A minibinder for a Tenacibaculum DUF1842 domain-containing protein

The starting design is a 73-residue minibinder that lays its first helix across the strands of its target, a DUF1842 domain-containing protein from Tenacibaculum, while its second helix touches a loop.

Target sequence: MTTSTNTAVETIYYKGTMGFVPNLLATIVNFSLLVHPDDHTVSGTVRISDGTDKKTYVGKVSGTVYAAGVGEIVRVLHITGNIPADIKDAPLQLSFEANMALKADWNGEGGFSFLGKHEEGVPVKADVFKL

Starting design: NDKLNTKKPPDQLRHIIRAAQFYLRLVKRKYREKKAQVKRTGQYTKANRRKLRSYRRMIRPAKYGLRALQAQQ

Folding the sequences together gives this model.
């Protein structure tokens, strides 16, 4: 006989930015994520903007959060997604990948790849809303 | 031995491996940057030596953790 008991799973609503925010030419990733530490999953959306072309890309991401217990970094997070776009009369799915190394306060450093650009060592600045 | 029925979901394991690879790159970079800073300034203080040692001590466990994750693939 299979037990059907379900318990509430802790969910952390995690919003923030990845990128060099005051730089008007930088690519900035605005993320809104649901983080489930108990099963190591992450899901949500990203909004990616580039100050040089005025385009904004919005799409879904999913990934994993991994606990790290060394130094100031307590979490490492990896997300991917395919971001829809219309380019030259064709709907496309543009690959997105990001990593974040986060302190206890959810600030830290990250890196991402999108549209042939790869950034590493960019700031992650975050607001955390627990449910 | 618990080989039977012990599987991580392929997507989750891939994400964890990518996160672990990123973390190892980050720790190595922090070590190199601090080492270069100390060499450039000549400030081989106890605090700086402790910081360098702390970063160096993180590298080997991060490497072995990554190898263990990759072996599960």
């Amino acid at each position: 006989m299979t037990t059907s008991t379900n318990t509430a799973v802790e969910t952390i609503y995690y919003k923030g930015t990845m990128g060099f925010v005051p730089n008007l030419l930088a690519t900035i990733v605005n993320f809104s994520l649901l983080v489930h530490p108990d099963d190591h999953t992450v899901s949500g959306t990203v909004r990616i903007s580039d100050g040089t072309d005025k385009k904004t890309y919005v799409g879904k991401v999913s990934g994993t959060v991994y606990a790290a217990g060394v130094g100031e970094i307590v979490r490492v997070l990896h997300i991917t997604g395919n971001i829809p776009a219309d380019i030259k009369d064709a709907p496309l799915q543009l690959s997105f990948e990001a990593n974040m190394a986060l302190k206890a306060d959810w600030n830290g450093e990250g890196g991402f790849s999108f549209l042939g650009k790869h950034e590493e060592g960019v700031p992650v600045k975050a607001d955390v809303f627990k449910l | 031995n618990d080989k039977l029925n012990t599987k991580k979901p392929p997507d989750q394991l891939r994400h964890i491996i990518r996160a672990a690879q990123f973390y190892l790159r980050l720790v190595k970079r922090k070590y190199r940057e601090k080492k270069a800073q100390v060499k450039r300034t000549g400030q081989y203080t106890k605090a700086n030596r402790r910081k360098l040692r702390s970063y160096r001590r993180m590298i080997r466990p991060a490497k072995y953790g990554l190898r263990a994750l990759q072996a599960q693939q």

Along helix 1, the binder's H15, I16, A19, F22 and Y23 cover a surface that includes the target's T64, Y66, V76, H78 and N99. Basic side chains pair with the target's E97, E109 and E120. All structures and binding changes here are computed predictions, not laboratory observations. Each round mutates the binder, beginning from the current lead, the best design so far.

1. Q: The binder's Q12 hydrogen-bonds to the backbone of target D39, and its R29 forms a salt bridge with target E109. Does the variant with Q12R and R29V bind less or more avidly than the starting design?

A: Far less avidly, by prediction. It cannot be placed reliably on the target. Losing either polar contact might matter, but the two effects cannot be separated.

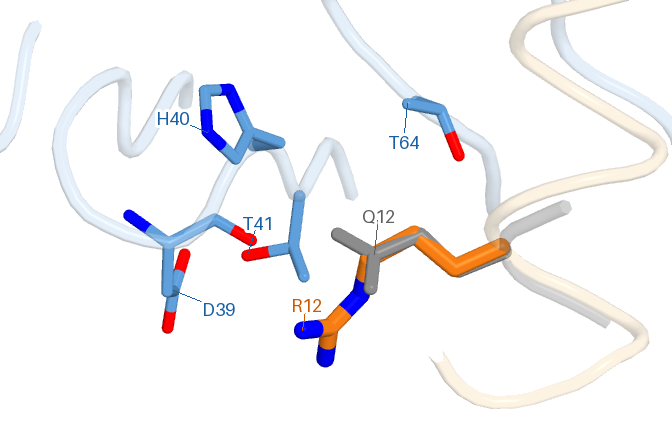
Q12R is shown near target D39, H40, T41 and T64, with the old side chain gray, the new one orange and target residues blue. Only one of the repeated predictions is pictured each time, with dashes for its possible hydrogen bonds; a bond that most other predictions lack is treated as absent in the text.

2. Q: In helix 1, R18 rests against target H78 and pairs with target E97. Tell me if R18K compromises binding.

A: No, predicted binding is intact, though the mutation is not kept. Lysine retains the H78 contact without the salt bridge, suggesting that this charge pair contributes little.

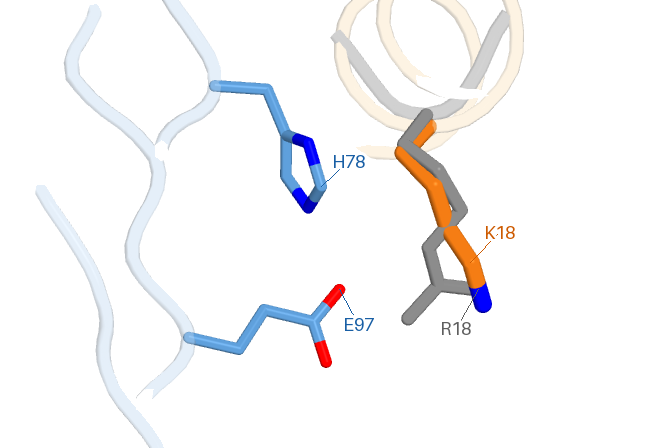
R18K is shown beside target H78 and E97.

3. Q: The binder's loop residue K3 has no steady target contact, while M58 in helix 2 touches target V70 and G71. Would K3D with M58Q make the binder better?

A: Probably, yes, and the pair enters the current lead. D3 makes no steady contact either, and Q58 lies against V70. These contacts do not explain the predicted gain, and neither mutation can claim it alone.

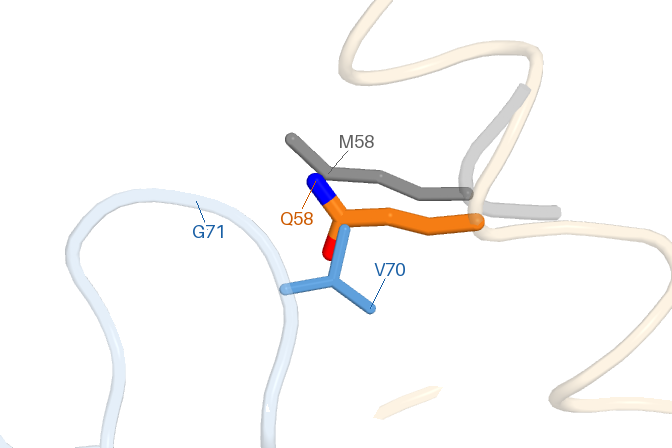
M58Q is shown at target V70 and G71.

4. Q: In helix 1, Y23 hydrogen-bonds to the backbone of target V70 and leans on target I73 and V76. Is Y23E likely to harm binding?

A: Yes, the predicted harm is large, and no dependable bound arrangement emerges. A charged carboxylate is probably costly to bury among these nonpolar side chains.

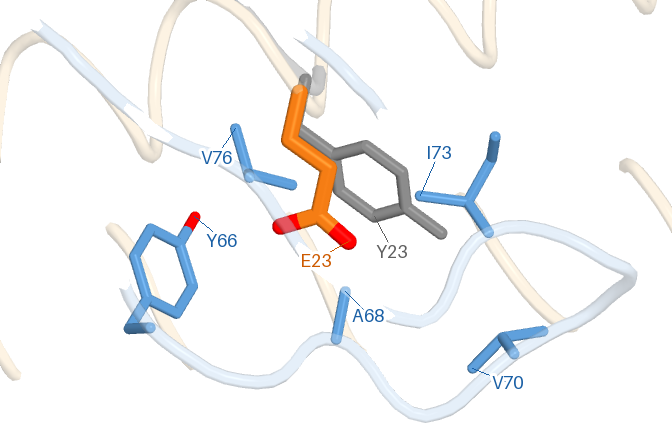
Y23E is laid onto the earlier design's pose, near target V70, I73 and V76.

5. Q: Y23L replaces the same tyrosine, with the same contacts. Can you tell me whether this variant binds less or more avidly than the current lead?

A: More avidly, the prediction says, and L23 is carried forward. Leucine nestles against target V70 and V76 without the hydrogen bond. Taken with the glutamate result, this suggests that nonpolar fit is what counts here.

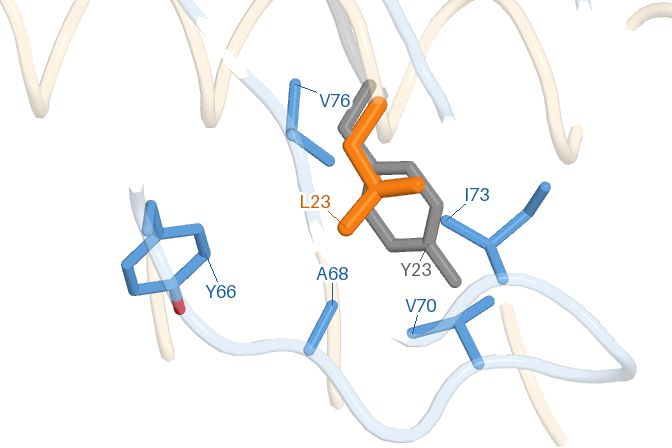
Y23L is shown among target V70, I73 and V76.

6. Q: The small A19 in helix 1 sits against target Y66 and V76. Tell me if A19R compromises binding.

A: Yes, modelled binding is severely compromised. Arginine reaches both residues, but the binder's L23 and Q58 lose touch with target V70. The longer side chain may be propping the helices away from that loop.

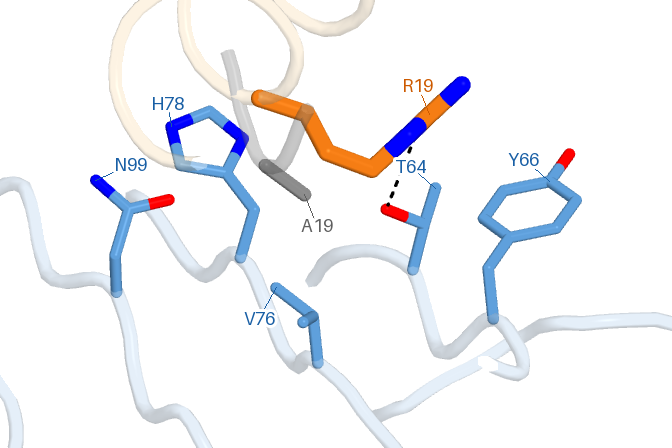
A19R is shown near target Y66, V76 and H78.

7. Q: From helix 1, F22 spreads over target N99, M100, A101, G110 and E120. Would F22L make the binder better?

A: Probably not; it looks far worse, and its placement on the target is uncertain. Leucine is also nonpolar, so the missing ingredient may be the broad, flat ring.

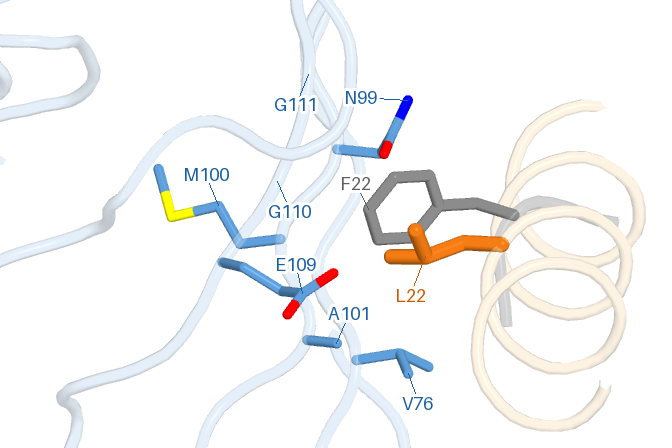
F22L is shown by target N99, M100, A101 and G110.

8. Q: The binder's A19 still touches target Y66 and V76. Is A19K likely to be harmful to binding?

A: Yes, it is expected to be very harmful, with no trustworthy pose to inspect. Like arginine, lysine probably brings too much length, along with a charge, into a tight space.

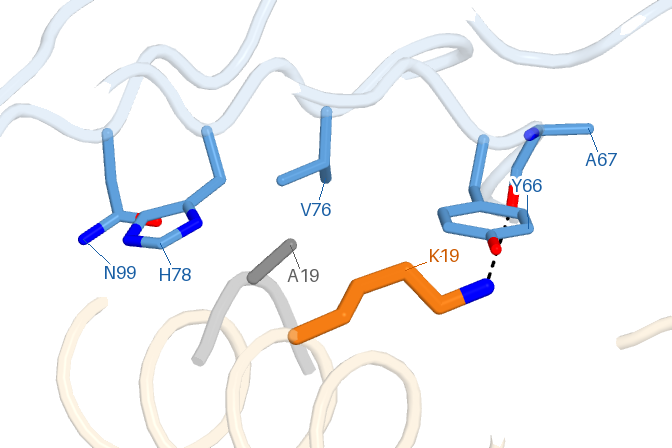
A19K is shown near target Y66, V76 and H78.

9. Q: In helix 2, Q58 meets target V70 and G71. Does the Q58I variant bind less or more avidly than the current lead?

A: About equally avidly, as computed, so Q58 stays. Isoleucine touches only V70, and elsewhere the binder's Q12 gains a hydrogen bond to target Y66. Position 58 seems to accept both polar and nonpolar side chains.

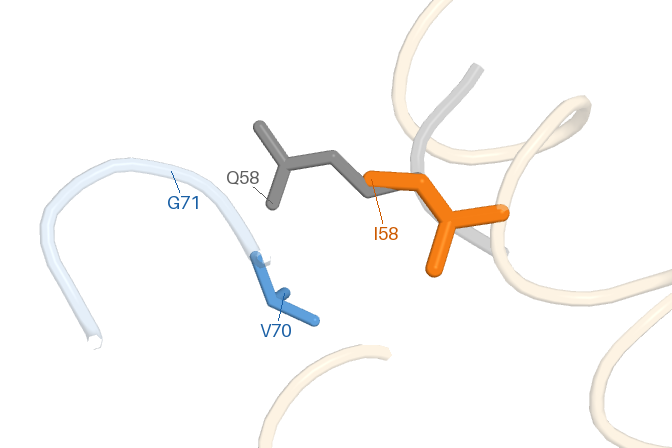
Q58I is shown beside target V70 and G71.

10. Q: L26 in helix 1 lies against target E109. Tell me if L26I compromises binding.

A: Yes, predicted binding is weaker. Isoleucine still touches E109, so the contacts offer no explanation. Its branch lies closer to the backbone and may suit the helix less well.

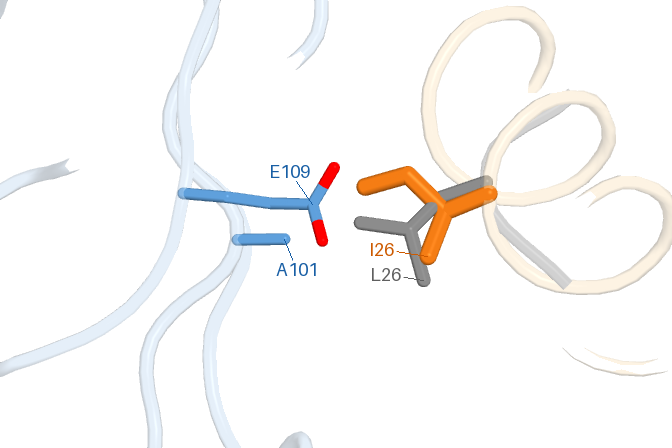
L26I is shown with target A101 and E109.

11. Q: R25 in helix 1 forms a salt bridge with target E120. Would R25A make the binder better?

A: Probably not; it looks unchanged and is not adopted. Alanine has no steady partner, and the binder's F22 also loses E120, while its L69 picks up target Y66. The bridge appears dispensable, perhaps because water competes for both charges.

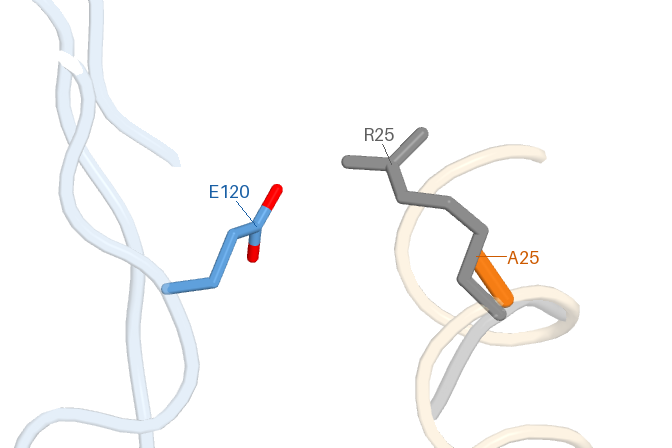
R25A is shown near target E120.

12. Q: K8, in the loop before helix 1, makes no lasting contact with the target. Is K8F likely to harm binding?

A: No, a large benefit is predicted, and this becomes the current lead. F8 settles against target H40 and Y66. The binder's D3 now hydrogen-bonds to H40, touches Y66 and forms a backbone-to-backbone hydrogen bond with target A67. The ring plausibly anchors the loop and so widens the interface.

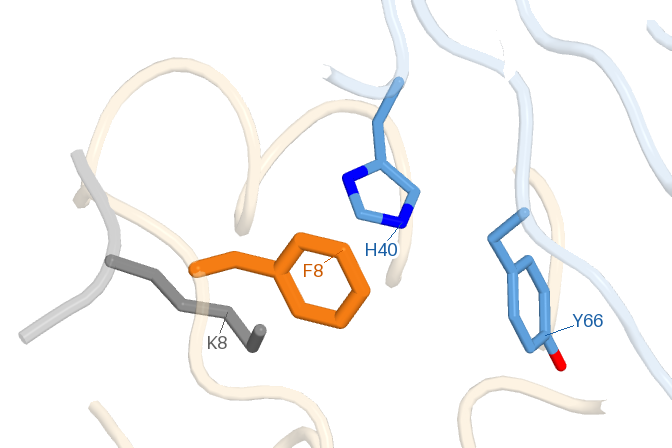
K8F is shown at target H40 and Y66, with the old binder laid onto the new pose.

13. Q: The binder's F22 covers target N99, M100, A101, G110 and E120. Can you tell me whether the F22Q variant binds less or more avidly than the current lead?

A: Much less avidly, according to the prediction. Glutamine keeps only N99, probably because a flexible polar chain cannot cover this patch as a ring does.

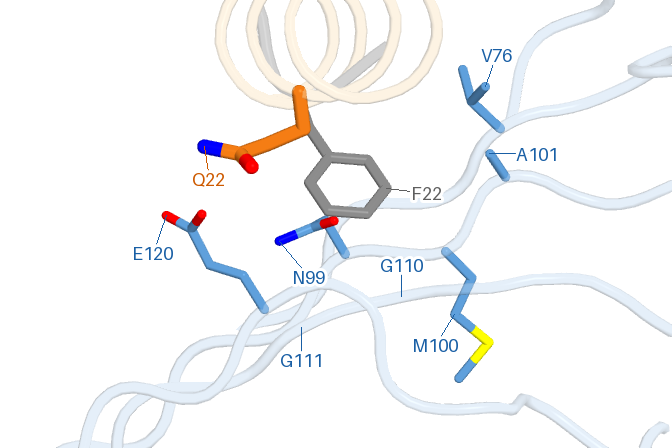
F22Q is shown near target N99, M100, A101, G110 and E120.

14. Q: In the current lead, A19 rests on target V76. Tell me if A19Y compromises binding.

A: Yes, computed binding falls sharply, and the binder finds no convincing position. Tyrosine is uncharged, so bulk is the likeliest problem shared by all three replacements of this alanine.

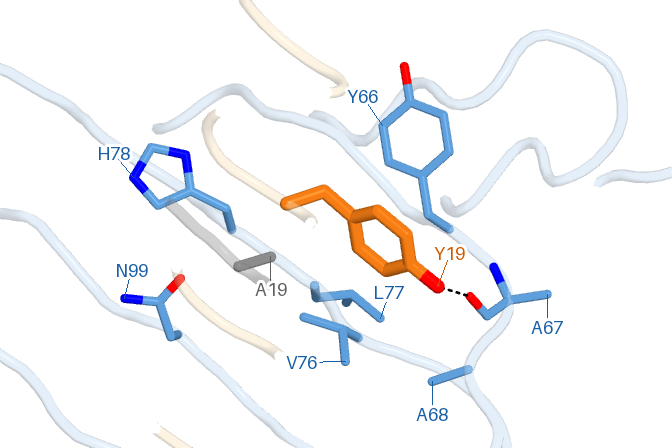
A19Y is shown among target Y66, V76, H78 and N99.

15. Q: L69 in helix 2 touches target Y66. Would L69F make the binder better?

A: Probably, yes, and F69 joins the current lead. It too meets Y66, where one ring against another may fit more closely. The binder's A19 regains Y66 and its D3 adds packing against target H40, though its A62 loses target V70.

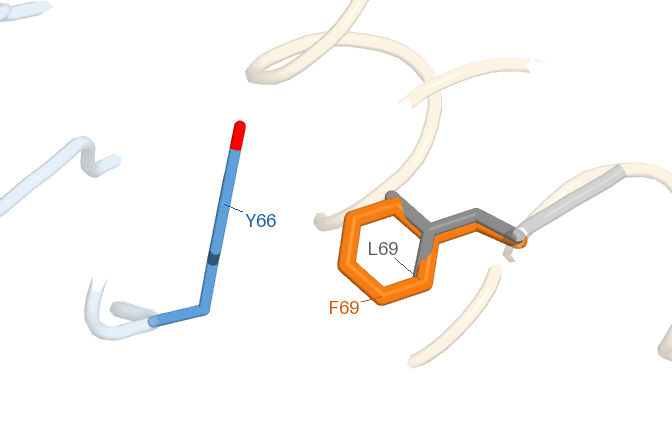
L69F is shown beside target Y66.

16. Q: H15 in helix 1 contacts target G63, T64, H78 and T80, with a hydrogen bond to H78. The binder's F22 covers the patch around target N99. Is H15Q with F22V likely to harm binding?

A: Yes, severe harm is predicted. Q15 touches just T64 and H78, without the hydrogen bond, and V22 touches only N99. The binder's A19 loses target Y66 and V76, and its L23 loses V76, although its Q12 gains a hydrogen bond to the backbone of target H40. Earlier rounds make the lost ring at 22 a suspect, but H15Q may contribute.

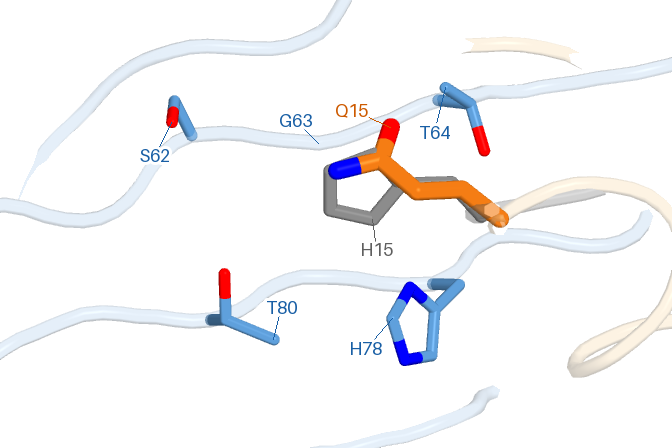
H15Q is shown near target G63, T64, H78 and T80.

17. Q: With the binder's H15 and F22 making those same contacts, does the variant with H15S and F22H bind less or more avidly than the current lead?

A: About equally avidly, by prediction, and the lead stands. S15 touches and hydrogen-bonds to target T64 and H78, H22 keeps target N99, M100 and G110, and the binder's A20 gains target Y66. Histidine's flat ring may stand in for phenylalanine's, although one mutation could be offsetting the other.

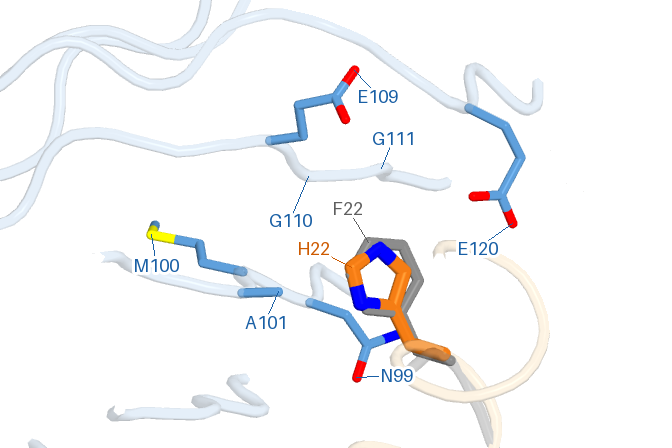
F22H is shown by target N99, M100, A101 and G110.

18. Q: The current lead, now carrying F8 and F69, still pairs its R25 with target E120. Tell me if R25A compromises binding in this setting.

A: No, modelled binding is about the same, and R25 stays. Alanine again has no steady contact, while the binder's A62 regains target V70. This reinforces the inference that the bridge adds little.

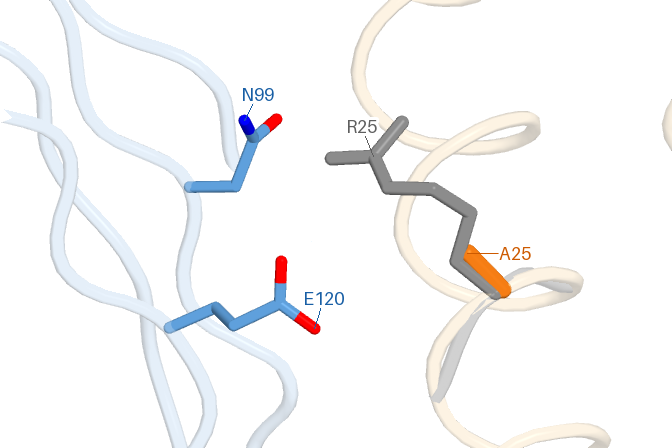
R25A is shown with target N99 and E120.

The best design of the series carries K3D, K8F, Y23L, M58Q and L69F. It ranks far above the start in predicted binding, and its interface is modelled with confidence.

Final design: NDDLNTKFPPDQLRHIIRAAQFLLRLVKRKYREKKAQVKRTGQYTKANRRKLRSYRRQIRPAKYGLRAFQAQQ

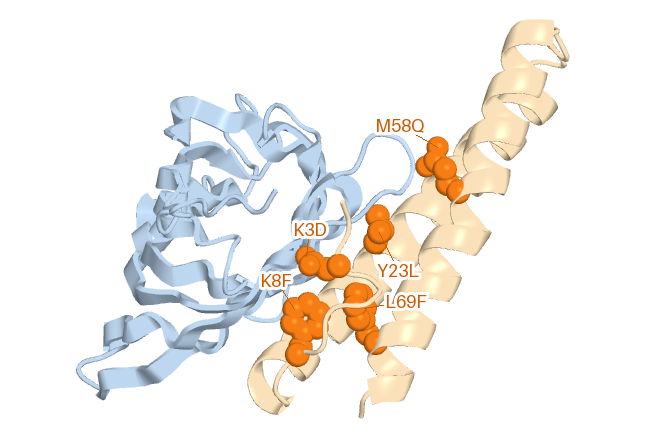
The final complex is shown with the target pale blue, the binder pale orange and side chains that differ from the start as orange spheres.

For this target, the predictions favor a helix lying close to the strands, with a tiny alanine at binder position 19, a flat ring at 22 over target N99, M100 and G110, and a nonpolar leucine at 23 against target V70 and V76. They also favor phenylalanines at binder positions 8 and 69, around target H40 and Y66, with the binder's D3 hydrogen-bonding nearby. At 15, both histidine and serine hydrogen-bond to target H78, though serine appears only alongside F22H.

Binder position 58 looks tolerant, and the salt bridges from 18 and 25 each seem optional. The predictions argue against bulk at 19, a side chain without a ring at 22, a negative charge at 23, isoleucine in place of leucine at 26, and the combination of Q12R with R29V.